The target is a bacterial PatA-like N-terminal domain-containing protein.

Target sequence: MNMARSGKISSGMSGELIYINPVELFQLINSGGKSGKVDLIFHDGHATILFKEGEIIHASFADLKGKEALFALLSKRKGSFTYNTELAKKYEDLPVLGGFMGLLMEGLQRLDEEQGK

Starting nanobody, numbered sequentially rather than by an antibody scheme: QVQLVESGGGLVQAGGSLRLSCAASGRTFSTYNMGWFRQAQGKEREFVATISSSNGSTYYTNSVKGRFTISRDDATNTVYLQMNSLKPEDTAIYYCAAFRLLLLPGRSPKRYVDYWGQGTQVTVSS

Predicted structure:
């Protein structure tokens, strides 16, 4: 049972991306089947990722949206994050961007190709 | 350890359909995410589709979305790729792939596929 006090306790976590990078963080949320909002703060912008039951239903980073925003985050290693497990009702009907493992596989393949140049 | 064997490739006319099968041997098939990659002559192997072991969610590369469907049957240790509305550009060797969650902190992303099949040729004539 989660502790039920006044309803003010946020369920989530925060930290520095040097200790848990975006690839690892997103995999943990996916593997746990978790929902919620991840806000990531970088020197060059702010990103927001929404999860529903482990699947990504929204991604934004600066001017990028969707899977292109997600792919831009996979190489980030410096910054901070806040993960809140509450997902506002207005987002519950958003479609998934695609199956999480496939999105991750494509994004990491693109990163490999860029680094191999 | 897992062995993967593809079948169902062949020669087909443009606009036609094929169904690829990938039979897996090994005790832990149900714990693997499964996928298909393809390699056209003179090109690098490219991602085509995946299906998750945890919840069956799927993902397709843009060029095949709406035409190809991946599915899995854990009871028979088989993954399928139904390919409809085939185009000459789909001509390639198709490889079955098995992979698990990537939990390696800060490691290279190159090593996501744990097992590859030997491949099956698909040729689409115009």
């Amino acid at each position: 049972m989660n502790m039920a006090r006044s309803g003010k306790i946020s369920s989530g976590m925060s930290g520095e991306l040097i200790y848990i990078n975006p690839v690892e963080l997103f995999q943990l949320i996916n593997s746990g089947g978790k929902s919620g909002k991840v806000d990531l703060i970088f020197h060059d912008g702010h990103a927001t990722i929404l999860f529903k039951e482990g699947e990504i239903i929204h991604a934004s980073f600066a001017d990028l949206k969707g899977k292109e925003a997600l792919f831009a985050l996979l190489s980030k290693r410096k910054g901070s994050f806040t993960y809140n497990t509450e997902l506002a009702k207005k987002y519950e009907d958003l479609p998934v961007l695609g199956g999480f493992m496939g999105l991750l596989m494509e994004g990491l393949q693109r990163l490999d190709e860029e680094q191999g140049k | 350890q897992v062995q993967l064997v593809e079948s169902g490739g062949g020669l087909v006319q443009a606009g036609g359909s094929l169904r690829l099968s990938c039979a897996a041997s090994g005790r832990t098939f149900s714990t693997y995410n499964m996928g298909w990659f393809r390699q056209a002559q003179g090109k690098e192997r490219e991602f085509v589709a995946t299906i998750s072991s945890s919840n069956g969610s799927t993902y397709y590369t843009n060029s095949v979305k709406g035409r190809f469907t991946i599915s899995r049957d854990d009871a028979t240790n088989t993954v399928y790729l139904q390919m409809n509305s085939l185009k000459p550009e789909d001509t390639a060797i198709y490889y079955c792939a098995a992979f698990r969650l990537l939990l390696l902190p800060g490691r290279s992303p190159k090593r996501y596929v744990d097992y590859w099949g030997q491949g099956t040729q698909v040729t689409v004539s115009s």

Nothing here is measured: every structure and every effect on binding is a computed prediction.

Following P109K, the complex shows improved predicted binding. The binder's Pro109, in CDR3, rests against the target's Leu108, whereas lysine finds no steady partner. The gain may be indirect, since the binder's Tyr112 now packs against and hydrogen-bonds to the target's Asp112. This variant becomes the baseline.

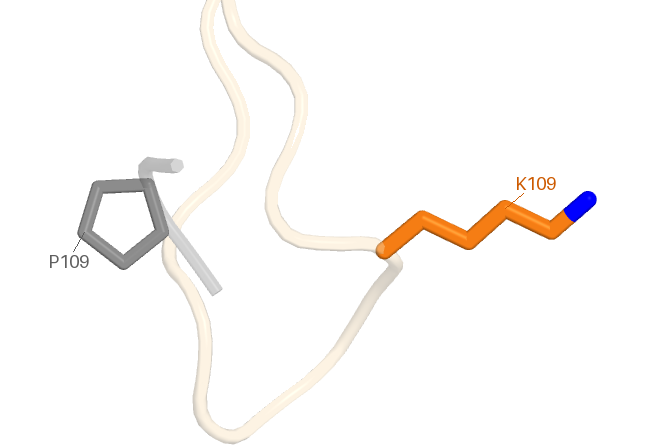
P109K, with no target residue close enough to draw; in all close-ups the old side chain is gray, the new one orange and target residues blue. Throughout, dashed lines are the polar contacts of just the one model drawn; the text goes by what most predictions agree on, which may be fewer bonds.

According to the structural model, F99G decreases binding. The CDR3 residue Phe99 lies against the target's Met101 and Met105, whose flexible, nonpolar side chains suit an aromatic ring. Glycine has no side chain to offer them, and the binder adopts a different pose. Phe99 stays.

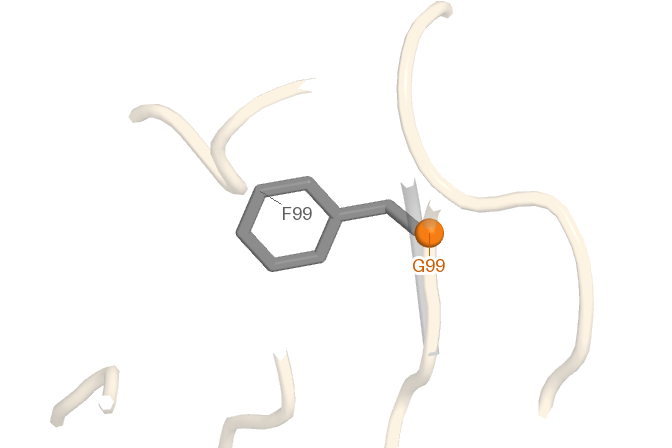
F99G, with no target residue near enough to be shown.

Set against the baseline, F99L+L102I underperforms in the prediction. Leu99 reaches the target's Met101 but not Met105. The binder's Leu102 packs against the target's Met101, Leu104, Met105 and Leu108 and makes a backbone hydrogen bond to Gln27, while isoleucine only grazes Gln27. Framework contacts also disappear. Either substitution could be responsible, and neither is kept.

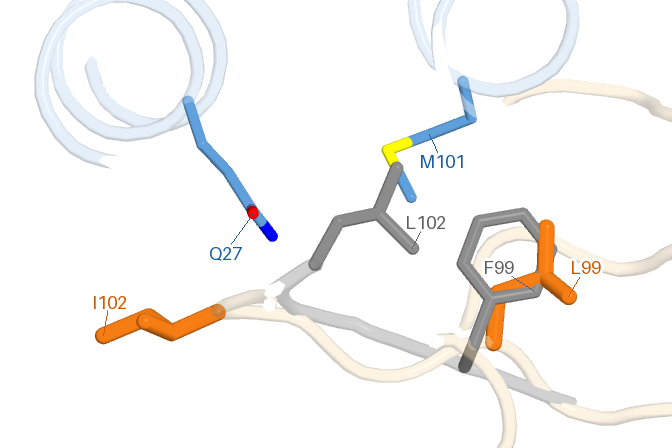
F99L+L102I beside the target's Gln27 and Met101.

With F99Y+L101I+L104I, predicted binding is severely impaired. In the baseline, CDR3 holds the target's methionines through Phe99, brushes Gln27 with Leu101 and meets Val23 with Leu104. The variant cannot be placed reliably on the target, so there are no new contacts to interpret, and it is discarded.

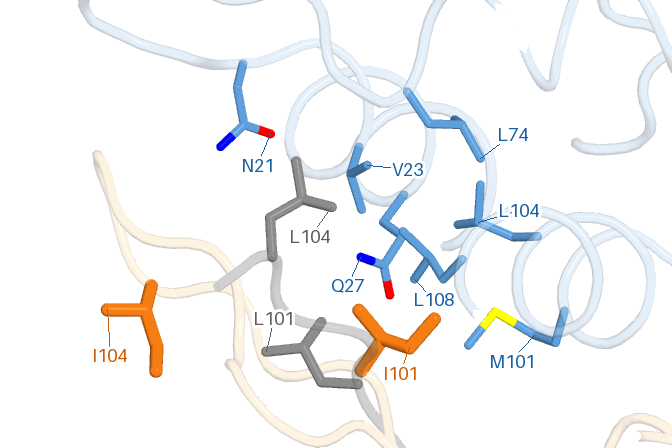
L101I and L104I laid onto the earlier pose, near target residues including Val23, Gln27 and Leu104.

The model indicates that L101N+K109V increases binding. The binder's Asn101 is as marginal at the target's Gln27 as leucine was. Val109, however, packs against the target's Gln109 and makes a backbone hydrogen bond to Asp112, while the binder's Tyr112 lets go of that aspartate. A compact side chain settling against the helix is a plausible explanation, although valine is not tested alone. Both substitutions enter the baseline.

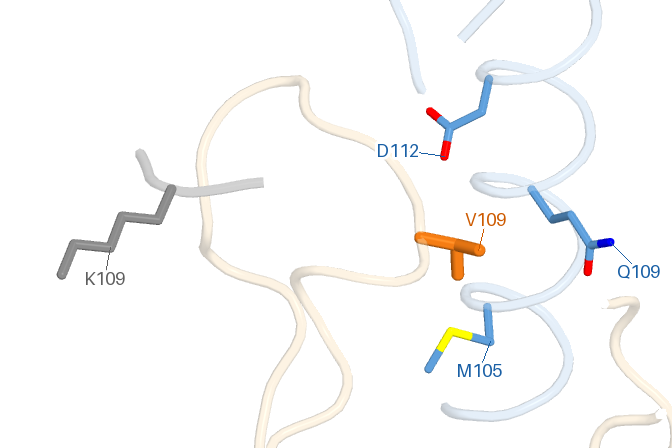
K109V with the target's Met105, Gln109 and Asp112.

N55Y+L103F+G106F falls far below the baseline in predicted binding. In CDR2, Tyr55 loses asparagine's hydrogen bond to the target's Glu55. In CDR3, Phe103 gains packing on the target's Leu28, but Phe106 loses glycine's backbone hydrogen bond to Lys117. Framework contacts with the target's Met105, Glu106 and Gln109 vanish too, suggesting that the added bulk disturbs the wider fit. The set is dropped.

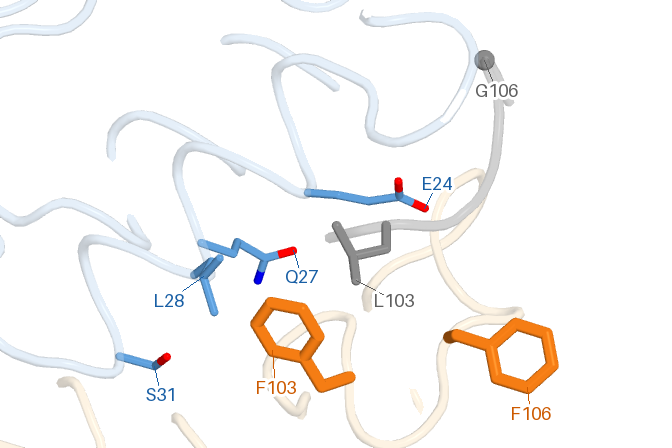
L103F and G106F near the target's Glu24, Gln27, Leu28 and Ser31.

After N33D+S57P, the modelled complex binds better. Asp33, in CDR1, has only a slight hold on the target's Met101, where asparagine packed. In CDR2, Pro57 trades serine's hydrogen bond to the target's Glu55 for packing against Glu55, Val96 and Gly99. The binder's Asn55 also loses its bond to Glu55, while its Tyr112 gains the target's Leu104. Proline's compact ring may suit this patch better than a hydroxyl does, though the pair shares the credit. Both are carried forward.

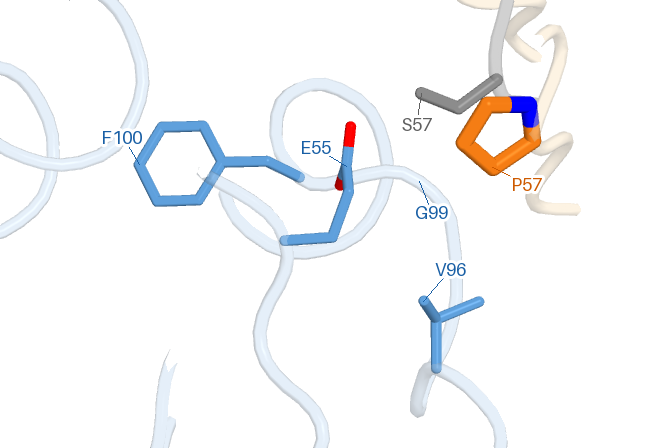
S57P with the target's Glu55, Val96, Gly99 and Phe100.

In the model, P105F leaves binding essentially unaffected. The binder's Pro105, in CDR3, just reaches the target's Glu24, and phenylalanine packs against it. A nonpolar ring probably gains little from a charged neighbor, so extra contact need not mean a better design. The baseline keeps proline.

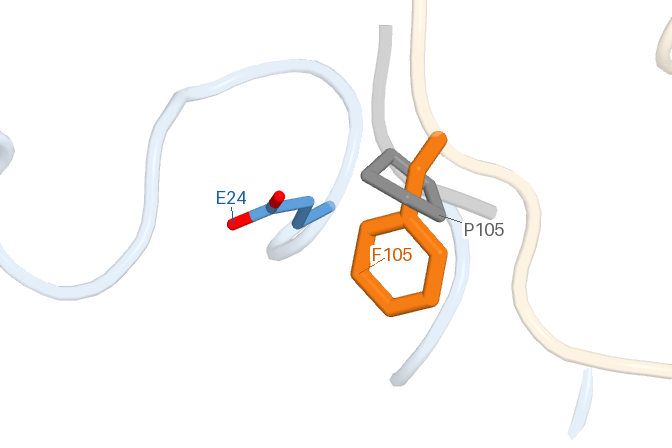
P105F next to the target's Glu24.

Compared with the baseline, F99L+N101F is predicted to bind far less well. Leu99 loses the target's Met105 and scarcely reaches Met101. Position 101 remains peripheral, exchanging a glancing contact with the binder's own neighborhood of the target at Ser31 for one at Gln27. Losing the ring at 99 is the likelier cause, and the pair is not kept.

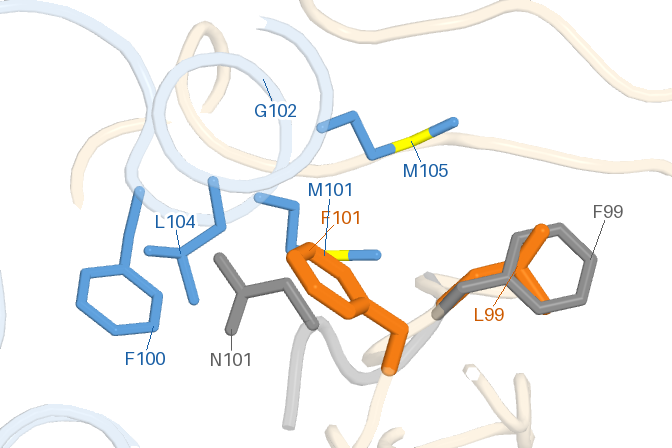
F99L+N101F near the target's Phe100, Met101, Gly102, Leu104 and Met105.

Following L103M+Y112G, computed binding drops sharply. The binder's Tyr112 spans the target's Gln27, Leu104, Met105 and Leu108, and glycine gives all of this up. The pose shifts, with Met103 packing on the target's Gln27 and the binder's Leu102 moving onto Met101 and Met105. These contacts apparently cannot replace a broad ring on a nonpolar helix face, so the baseline stands.

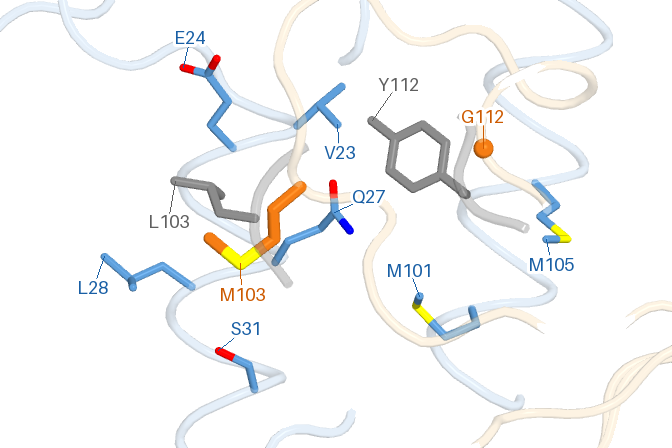
L103M+Y112G among target residues including Gln27, Leu28, Met101 and Met105.

According to the model, Y59S greatly decreases binding. The CDR2 residue Tyr59 hydrogen-bonds to the target's Lys67 and Glu106 while packing against Gly98, Gly102, Leu103 and Glu106. Glycines leave room for a ring to lie close to the backbone. Serine also has a hydroxyl, but is short and retains only Gly102. A new salt bridge from the binder's Lys65 to the target's Glu106 does not compensate, and tyrosine stays.

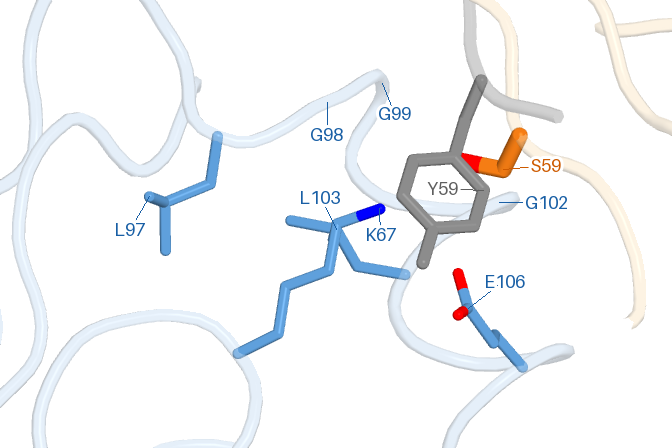
Y59S with target residues including Lys67, Gly102, Leu103 and Glu106.

Y59Q+Y112R trails the baseline in predicted binding. Gln59 keeps the target's Gly102, Leu103 and the hydrogen bond to Glu106, but misses Lys67 and Gly98. Arg112 packs on the target's Met105 and Leu108 and forms a salt bridge with Asp112, yet loses Gln27 and Leu104. The pose shifts, and the binder's Thr50 loses its hydrogen bond to the backbone of the target's Gly102. Long side chains seem to imitate these tyrosines only partly, and neither is adopted.

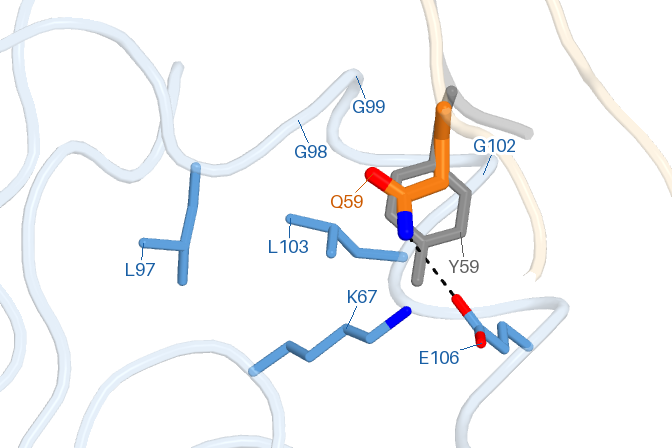
Y59Q amid target residues including Lys67, Gly98, Gly102 and Glu106.

With Y32N+N101F+L104F, the complex shows improved predicted binding. Neither Asn32 in CDR1 nor Phe101 in CDR3 has a steady target contact. Phe104 packs against the target's Glu24, where leucine only skimmed Gln27. Similar packing at 105 brought no benefit, so the contacts do not clearly explain this gain. The set becomes the baseline, and its tolerance of Phe101 strengthens the suspicion against F99L.

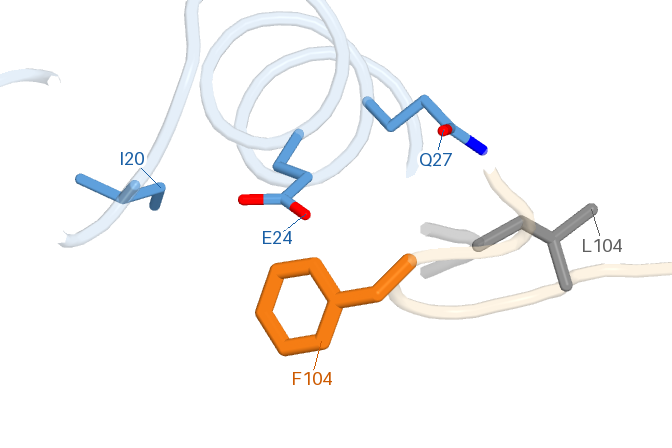
L104F with the target's Ile20, Glu24 and Gln27.

The structural model has F99Y decreasing binding. Tyr99 packs against the target's Met101 and Met105 just as phenylalanine does, so the contacts leave the loss unexplained. The added hydroxyl may be unwelcome in these nonpolar surroundings. Phenylalanine is retained.

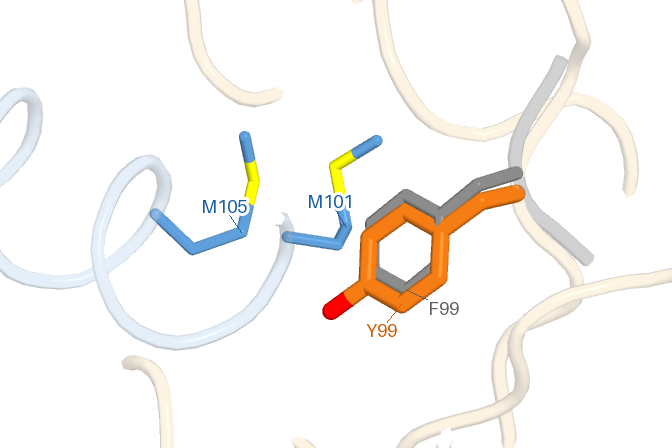
F99Y against the target's Met101 and Met105.

Relative to the baseline, Y59I+F99E is predicted to perform far worse, and no trustworthy pose emerges. Isoleucine cannot supply Tyr59's hydrogen bonds to the target's Lys67 and Glu106, and glutamate puts a charge where Phe99 meets the methionines. Either could be damaging, and both are set aside.

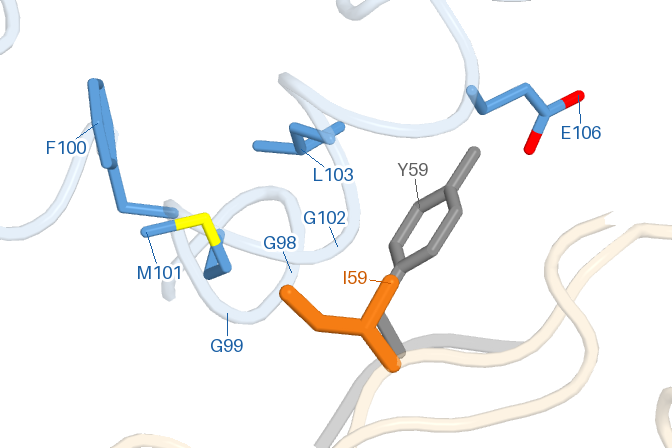
Y59I laid onto the earlier pose, near target residues including Gly98, Gly102, Leu103 and Glu106.

Following Y59Q alone, modelled binding is impaired. Glutamine again packs on the target's Gly102 and Leu103 and hydrogen-bonds to Glu106, without reaching Lys67 or Gly98. It costs less than serine did on an earlier baseline, suggesting that this site rewards both reach and packing surface. Tyr59 remains.

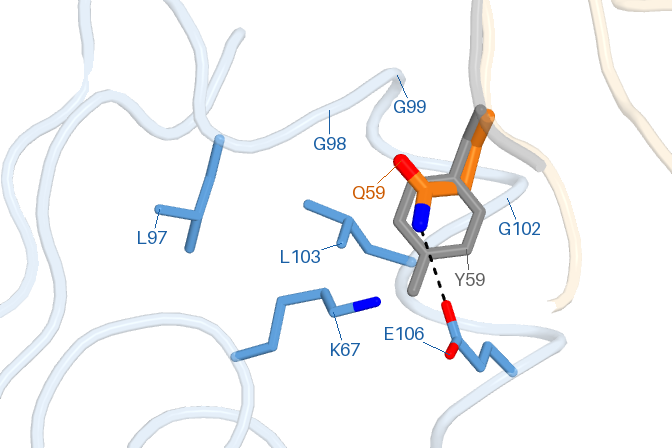
Y59Q with target residues including Lys67, Gly98, Leu103 and Glu106.

In the prediction, P57D greatly decreases binding. The binder's Pro57 nestles against the target's Glu55, Val96 and Gly99, while the aspartate variant has no dependable pose. Repulsion from Glu55 is a reasonable inference, since uncharged serine and proline are both accommodated. Proline stays.

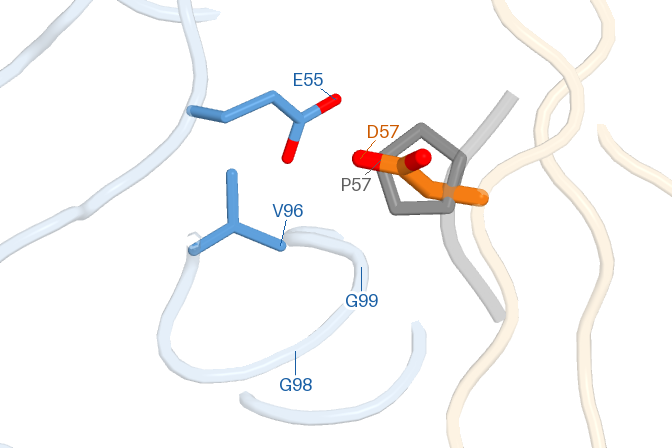
P57D laid onto the earlier pose, beside the target's Glu55, Val96, Gly98 and Gly99.

Against the baseline, D33V+F99R+G106L does far worse in computed binding. The binder's Asp33 contacts the target's Met101, Phe99 covers Met101 and Met105, and Gly106 lightly brushes Leu108. The variant cannot be positioned with confidence. A charge at 99 or crowding at 106 could contribute, but the effects cannot be separated, and the set is dropped.

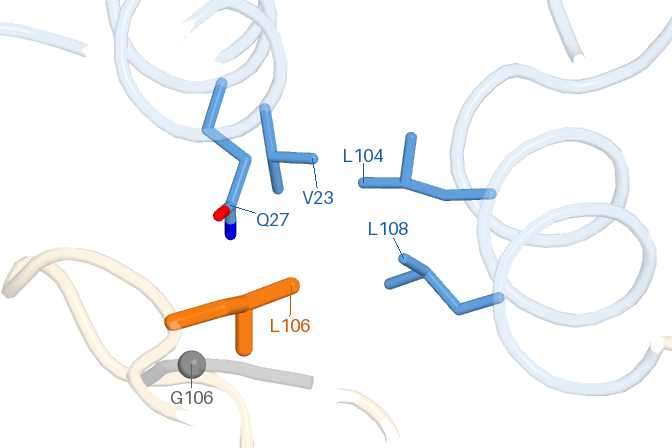
G106L near the target's Val23, Gln27, Leu104 and Leu108.

The best design overall carries Y32N+N33D+S57P+L101F+L104F+P109V relative to the start. It is predicted to bind far better, with a confidently modelled interface.

Final sequence: QVQLVESGGGLVQAGGSLRLSCAASGRTFSTNDMGWFRQAQGKEREFVATISSSNGPTYYTNSVKGRFTISRDDATNTVYLQMNSLKPEDTAIYYCAAFRFLLFPGRSVKRYVDYWGQGTQVTVSS

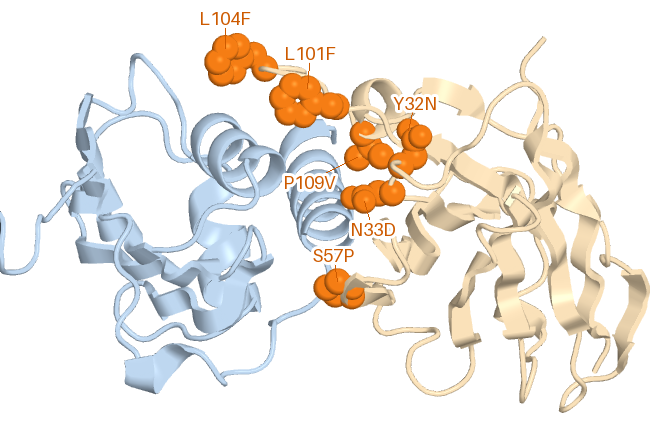
The final complex, with the target pale blue, the binder pale orange and side chains that differ from the start as orange spheres.

The predictions favor a binder that covers the target's nonpolar helix face at Met101, Leu104, Met105 and Leu108. Phenylalanine at binder position 99 and tyrosine at 112 do this, supported by Val109 and the framework's Phe37 and Phe47. In CDR2, they favor tyrosine at 59, lying over the target's Gly98, Gly102 and Leu103 and hydrogen-bonding to Lys67 and Glu106. Beside it, compact, uncharged Pro57 suits the target's Glu55 and Val96, while the binder's Thr50 and Thr58 hydrogen-bond to the target backbone.

The predictions disfavor replacing the rings at binder positions 59, 99 and 112, even by tyrosine at 99, and placing an acid at 57. Bulk at 106 is suspect, though only tested in combination. Positions 32, 101, 104 and 105 appear more tolerant, and so offer more room to experiment.